Client: The target is a DUF4440 domain-containing protein from Chromobacteriaceae: MNQEASEVFACVADTLARIQHWLGDGPQSARELEALMACFAPEFSMITPRGERLDRDGLRAFFEVAAGSRPGLAIALDGMELVWPGPDCAMVAYGETQTLGDGSGNYRLASAALQRDGAGGWRWRHLQETGRPG

The starting minibinder is: MSRRELRRRLRAFKKKARRKLRILERFARRSGNKSAISVVASALLEEMARFNKAVGMTRLYRIVARIAREGDARGNLAGGAQEAVRELNAA

Here is the predicted structure of the unmutated complex.
Amino acid sequence: MNQEASEVFACVADTLARIQHWLGDGPQSARELEALMACFAPEFSMITPRGERLDRDGLRAFFEVAAGSRPGLAIALDGMELVWPGPDCAMVAYGETQTLGDGSGNYRLASAALQRDGAGGWRWRHLQETGRPG
Amino acid sequence: MSRRELRRRLRAFKKKARRKLRILERFARRSGNKSAISVVASALLEEMARFNKAVGMTRLYRIVARIAREGDARGNLAGGAQEAVRELNAA
């Protein structure tokens, strides 16, 4: 397995696990929001499945409002692919199933750009998600 | 659900909703990004929709839904957030 692919896939999985916990259970400590936000570069931006644009400040506000708002949320990943490798940034693609505690759910396809953080890790630079009708 | 359990859930919801409405208000004051304001309001609306089915706070739900739809009315958003807090306190 390519070392860059392994690192990037682990970064994606770790971030989504943090988001699952945040949205499902809410914060367990005062520093959890900062740990979650540390996953995202200062220049982070995203396009939601509804075509809405969000920057890092908007993402922080979203997490603050959405804390614990999706009880029982489970996030499952599939189709993880390193679309474009590089020494300082990489592009990945994957599918994401979100299931709520009541059994309802959705599926989205994602493309993400990640960048090196200068300390051997990776941070999210840009994310675009496209919804799939259920 | 017993009437006593409903009151407990309502008090907990009011406390959480008040805090989250203040977060939404502060973000709307500092952000010119209508799309981001709509996203943040919609997240609150989702949680309120689930709770509203249980306890019937339809007017509060409509206030936040208007904010989510309009996203750009910072003066209206501030007034709307204050109206929502008053609605919570009266319930």

Consultant: Every structure and outcome discussed here is a computed prediction, not a laboratory measurement.

Client: What happens with Asn33→Gln and Leu44→Gly together in the binder?

Consultant: Predicted affinity is much lower. Loop residue Asn33 only grazes target Arg53, whereas glutamine rests against target Arg53 and Leu54 and hydrogen-bonds to the Asp55 backbone. Binder Ser35 and Ala36 gain contacts too, but binder Arg30 loses its salt bridge to target Asp57. Position 44 still just brushes target Val65, though glycine may destabilize helix 2. Neither mutation can be blamed alone.

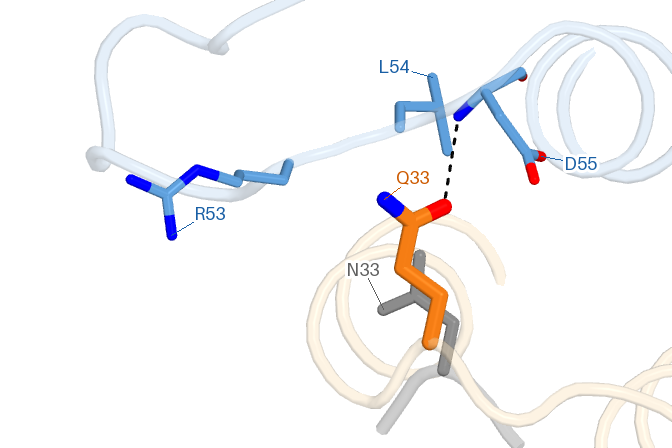
Asn33→Gln, with the old side chain gray, the new one orange, and target Arg53, Leu54 and Asp55 blue. The close-ups each come from a single predicted structure, whose polar contacts are dashed; the text follows the consensus of the predictions, so the two can differ.

Client: And Thr58→Asp, in helix 3?

Consultant: It is predicted to be tolerated, with no real gain. Neither side chain makes a lasting contact with the target, so the starting design remains the parent.

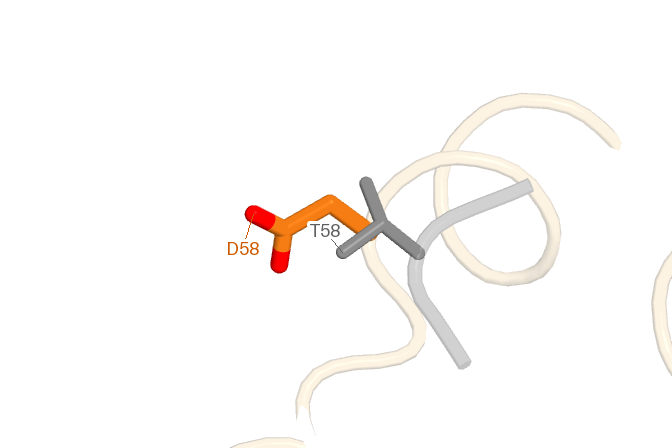
Thr58→Asp, with no target residue close enough to draw.

Client: What about Ala78→Leu, in helix 4?

Consultant: The modelled interface improves, and this variant becomes the parent. Neither residue steadily touches the target, so contacts don't explain the gain. Leucine might help the binder's own helices fit together.

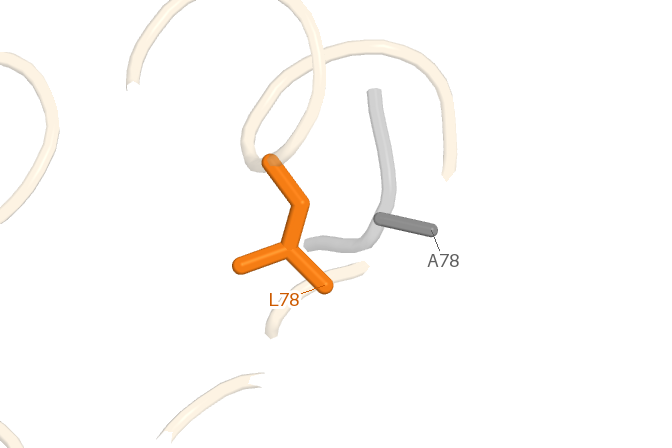
Ala78→Leu, with no target residue nearby.

Client: How does Ala43→Gly fare on that parent?

Consultant: It is predicted to be severely damaging. Ala43, in helix 2, sits against target Phe62, and with glycine the binder has no reliable placement. Losing the methyl group probably removes a snug hydrophobic contact while making the helix more flexible.

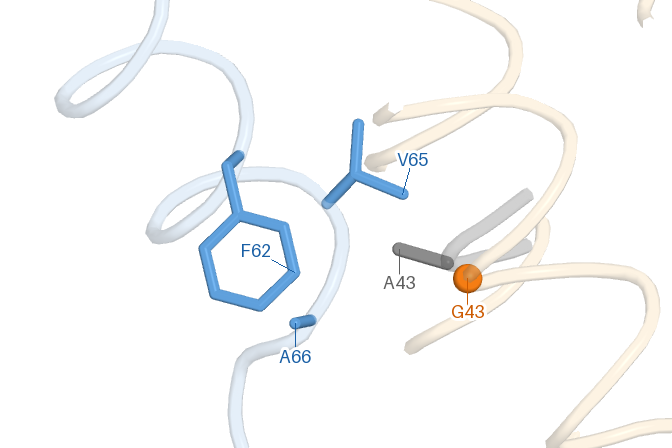
Ala43→Gly laid onto the parent's pose, beside target Phe62, Val65 and Ala66.

Client: And next door, Leu44→Met?

Consultant: Predicted affinity is lower. Methionine makes fuller contact with target Val65 than leucine does, so added contact is no guarantee of a gain. Leucine may support helix 2 better, which would also fit the earlier variant containing glycine here.

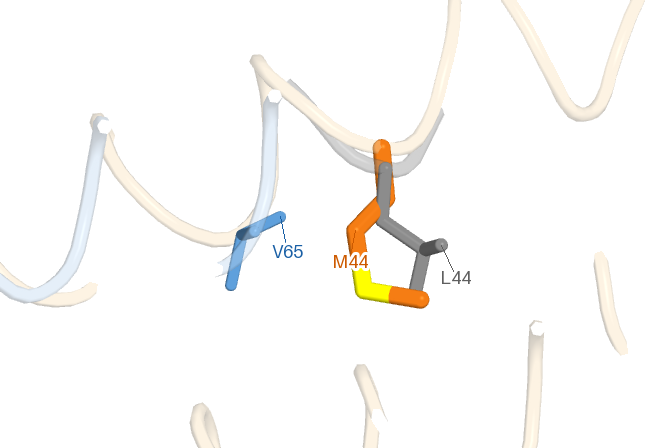
Leu44→Met beside target Val65.

Client: What does Arg9→Phe do in helix 1?

Consultant: Predicted affinity is about the same, and the parent stays. Arginine lies against target Pro71, while phenylalanine finds no steady partner, suggesting that this contact is dispensable.

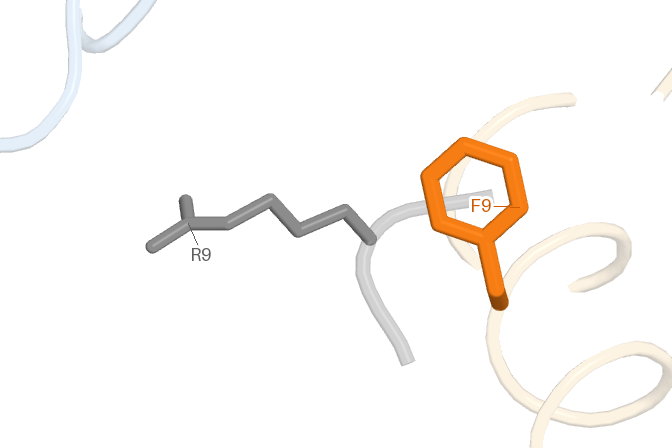
Arg9→Phe, with the parent laid onto the new pose and no target residue nearby.

Client: Suppose Phe27→Tyr comes with Ser35→Asn?

Consultant: The modelled interface deteriorates. Phe27, in helix 1, covers target Asp57, Gly58 and Ala61; tyrosine keeps Ala61 and hydrogen-bonds to target Glu64. In helix 2, Ser35 touches target Glu52 and Arg53, whereas asparagine bonds to the backbone of target Arg53 and Asp55 and touches Leu54 and Gly58.

The binder shifts, gaining a salt bridge from its Arg26 to target Glu64. However, its Lys20 loses hydrogen bonds to the backbone of target Val65 and Ala67, and its Arg30 loses the bridge to target Asp57. These losses plausibly outweigh the gains, though the two mutations' effects can't be separated.

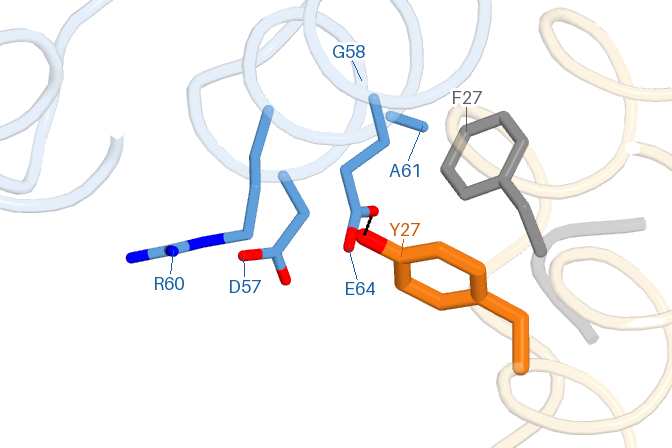
Phe27→Tyr among target Asp57, Gly58, Arg60, Ala61 and Glu64.

Client: What about Glu46→Asp, in helix 2?

Consultant: That is predicted to be damaging. Glutamate forms a salt bridge with target Arg70, which aspartate scarcely reaches. The charge is the same, so the side chain is probably too short.

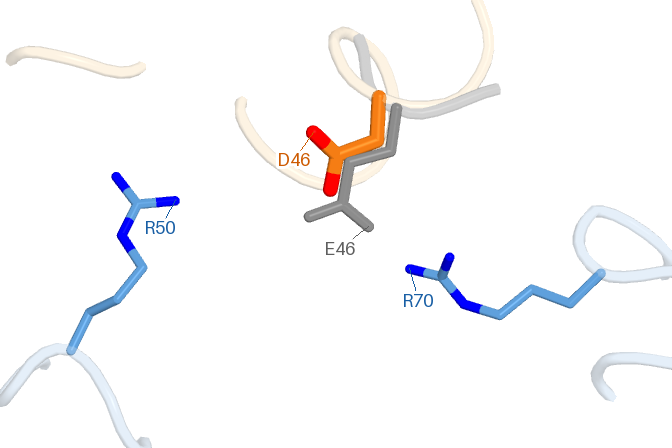
Glu46→Asp near target Arg50 and Arg70.

Client: And Arg30→Met, in helix 1?

Consultant: Predicted affinity is far lower. The salt bridge to target Asp57 disappears, and methionine makes no stable contact in its place. A long side chain without the charge appears insufficient.

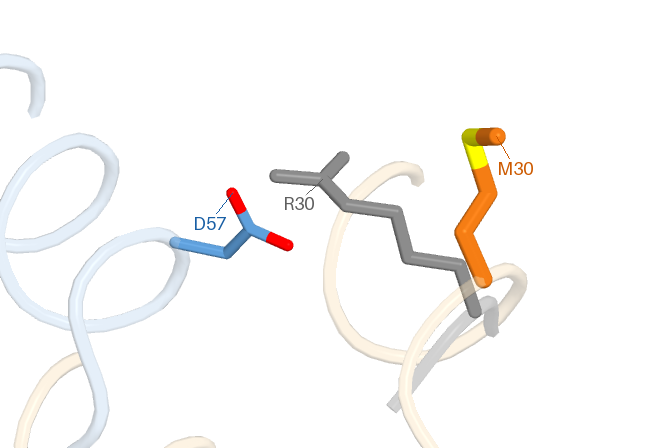
Arg30→Met beside target Asp57.

Client: How about a polar residue there, Arg30→Asn?

Consultant: The modelled interface again deteriorates sharply. Short, neutral asparagine doesn't engage target Asp57, and a new salt bridge between binder Arg26 and target Glu64 fails to compensate. Both replacements point to the importance of pairing with Asp57.

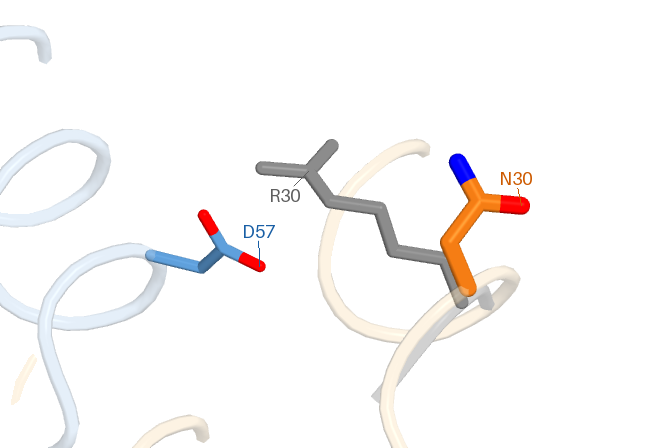
Arg30→Asn beside target Asp57.

Client: What comes of Val40→Arg, in helix 2?

Consultant: It is predicted to be highly damaging. Valine nestles among target Ala61, Phe62 and Val65, and the variant has no dependable binding arrangement. That hydrophobic patch likely offers neither room for arginine nor a partner for its charge.

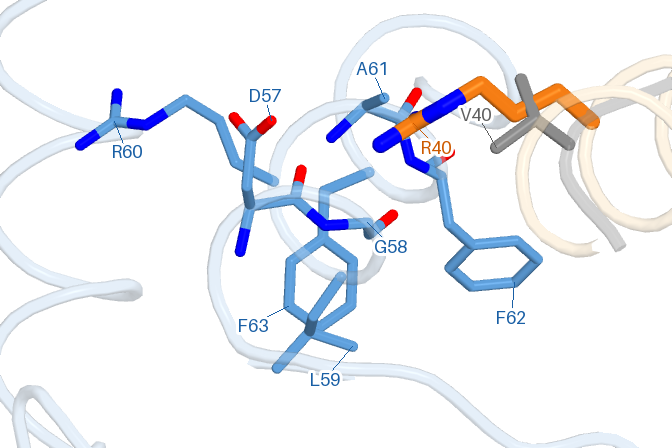
Val40→Arg laid onto the parent's pose, with target residues Asp57 through Phe63.

Client: And Lys20→Tyr, in helix 1?

Consultant: Predicted affinity is much lower. Lysine lies along target Val65 and donates hydrogen bonds to the backbone of Val65 and Ala67. With tyrosine, the binder's position becomes uncertain. A rigid ring presumably can't reproduce the way a flexible amine reaches carbonyls at the end of a target helix.

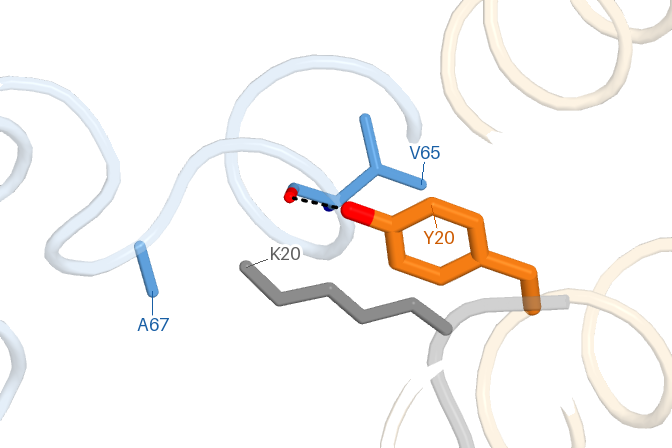
Lys20→Tyr beside target Val65 and Ala67.

Client: One turn along, what does Leu24→Glu do?

Consultant: The modelled interface deteriorates badly, leaving no trustworthy placement. Leucine only skims target Val65, so direct contact explains little. Glutamate may bury a charge at the interface's edge or disturb the binder's core.

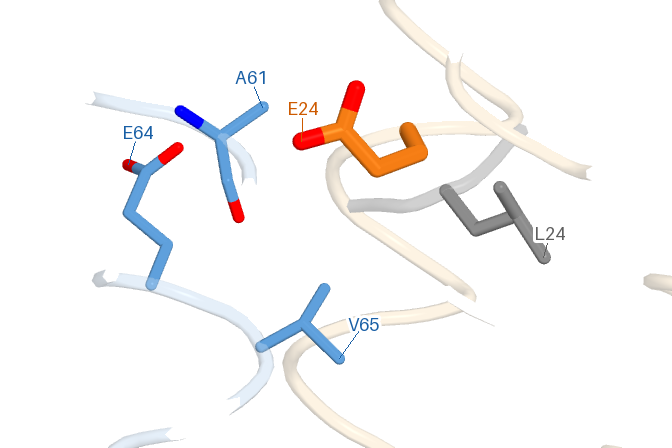
Leu24→Glu laid onto the parent's pose, near target Ala61, Glu64 and Val65.

Client: What about Phe27→His by itself?

Consultant: Predicted affinity is lower. Like tyrosine, histidine keeps target Ala61 and bonds to Glu64 while leaving Asp57 and Gly58. The binder shifts again: its Arg19, Arg26 and Ser35 gain polar contacts, but its Lys20 loses the backbone hydrogen bonds and its Val39 leaves target Glu52. A polar ring here seems to draw the binder into a less favorable position.

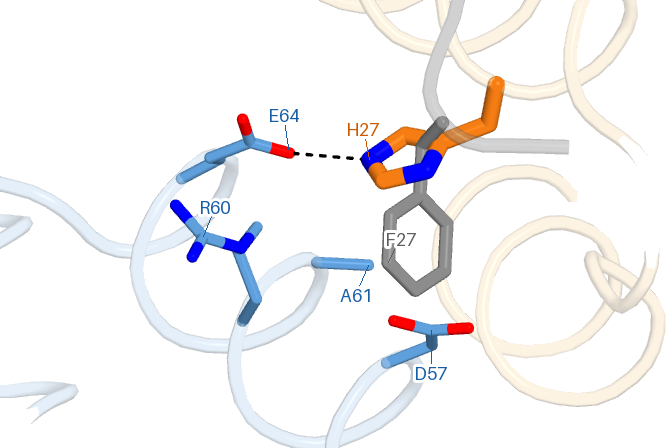
Phe27→His, with the parent laid onto the new pose, near target Asp57, Arg60, Ala61 and Glu64.

Client: And Arg9→Tyr?

Consultant: This is predicted to be tolerated, without displacing the parent. As with phenylalanine, the contact with target Pro71 goes at no evident cost.

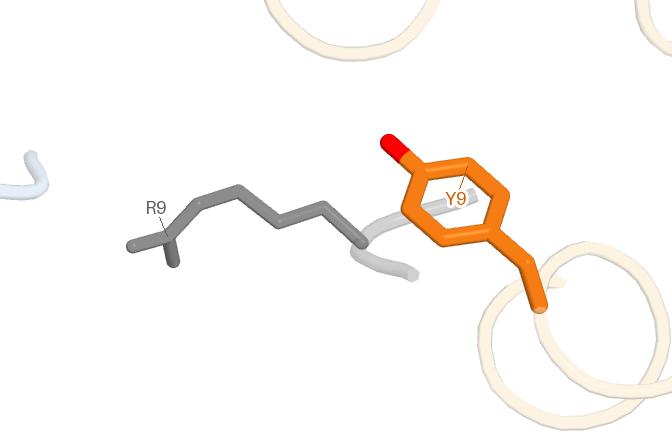
Arg9→Tyr, with the parent laid onto the new pose and no target residue nearby.

Client: How does Asn89→Asp fare, in helix 4?

Consultant: It is predicted to be advantageous and joins Leu78 in the parent. Neither residue has a steady target contact, although binder Ala43 now meets target Ala66. Any benefit is probably indirect, perhaps from adding a negative charge to a very positive binder.

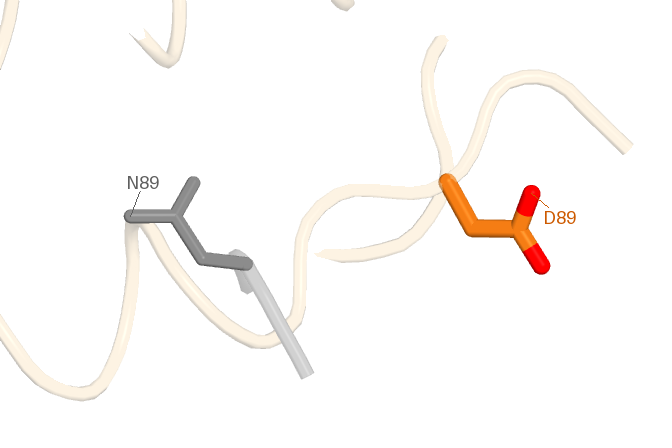
Asn89→Asp, with the previous parent laid onto the new pose and no target residue nearby.

Client: What about Ser42→Leu with Ala54→Ser, both in helix 2?

Consultant: Predicted affinity is higher, and both are carried forward. Ser42 has no steady partner, but leucine leans against target Arg50, probably along its hydrocarbon stem. That arginine also gains a salt bridge with binder Asp72 in helix 3. The improvement comes despite binder Glu46 losing its bridge to target Arg70 and binder Ala43 leaving target Ala66. Position 54 makes no lasting target contact either way, and this variant alone can't divide the credit.

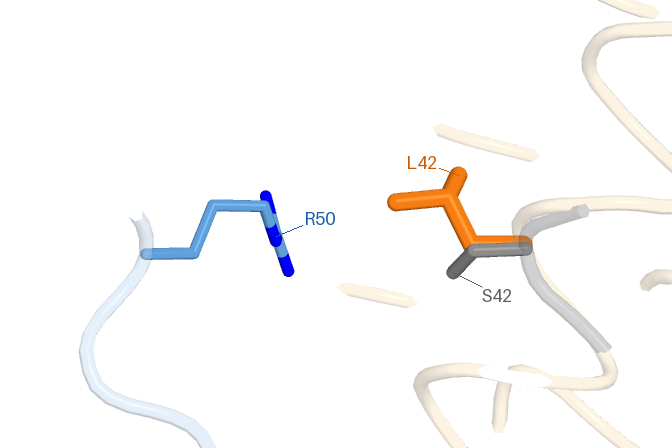
Ser42→Leu beside target Arg50.

Client: What if Ser54→Ala reverses one of those?

Consultant: Predicted affinity is essentially unchanged, so the parent keeps Ser54. Neither residue engages the target, and binder Arg50 approaches the like-charged target Arg70 without apparent penalty. Since the gain survives the reversal, Leu42 is its likely source.

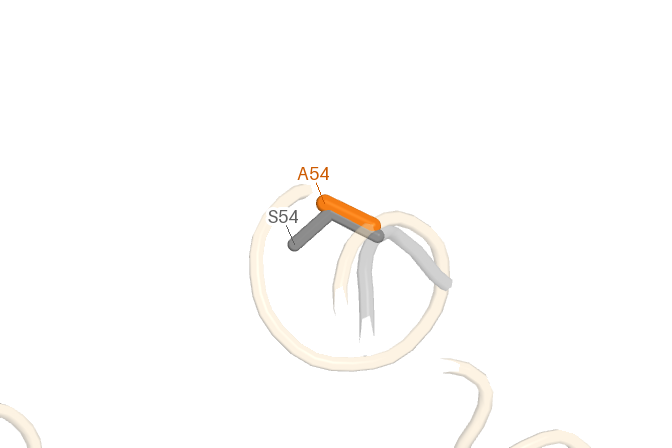
Ser54→Ala, with no target residue nearby.

Client: And Phe27→Ile together with Arg30→Lys?

Consultant: The pair is predicted to be very damaging. The binder sits differently, and neither new residue holds the target, so both the ring's contacts and the salt bridge to target Asp57 are gone. Keeping hydrophobicity and charge seems insufficient without the original shapes, though either mutation could be responsible.

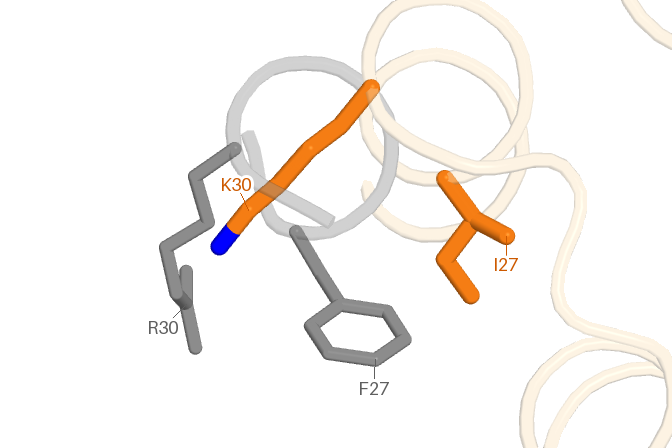
Phe27→Ile and Arg30→Lys, with the parent laid onto the new pose and no target residue nearby.

Client: Which design comes out best overall?

Consultant: The one carrying Ser42→Leu, Ala54→Ser, Ala78→Leu and Asn89→Asp. Its predicted affinity is far higher than the starting design's, and its interface is modelled with confidence.

Its sequence is: MSRRELRRRLRAFKKKARRKLRILERFARRSGNKSAISVVALALLEEMARFNKSVGMTRLYRIVARIAREGDARGNLLGGAQEAVRELDAA

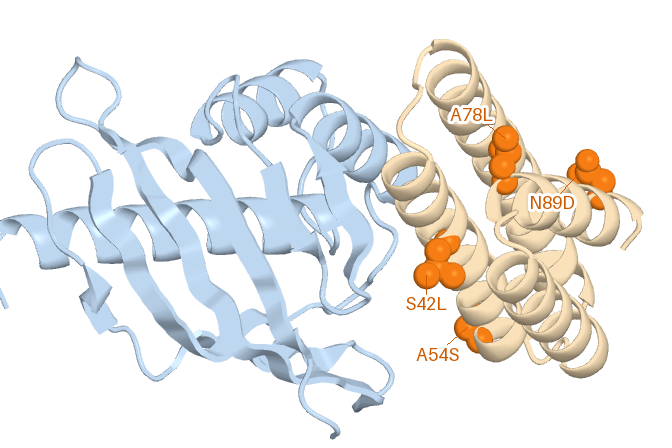
The final complex, with the target pale blue, the binder pale orange, and side chains that differ from the start as orange spheres.

Client: So what does this target want from a binder?

Consultant: The predictions favor a close hydrophobic fit flanked by polar anchors. On binder helix 2, that means compact Val40 and Ala43 against the target patch around Phe62, Val39 against target Glu52 and Leu54, and leucine at 42 beside target Arg50. On helix 1, they favor Ile23 against target Glu64 and Val65, a nonpolar aromatic ring at 27, lysine at 20 to reach the backbone of target Val65 and Ala67, and arginine at 30 to pair with target Asp57.

Around these, binder Ser35 and Arg50 bond to the backbone of target Arg53 and Ser69 respectively, binder Glu47 touches target Ser69, and binder Asp72 pairs with target Arg50.

The predictions disfavor glycine at binder position 43, arginine at 40, glutamate at 24, methionine at 44, polar rings at 27, and replacing the anchors at 20 and 30. Shortening Glu46 also costs where it bridges to target Arg70. Binder positions 9, 54 and 58 accept the substitutions tried, while Leu78 and Asp89 show that predicted gains can come from residues with no steady target contact.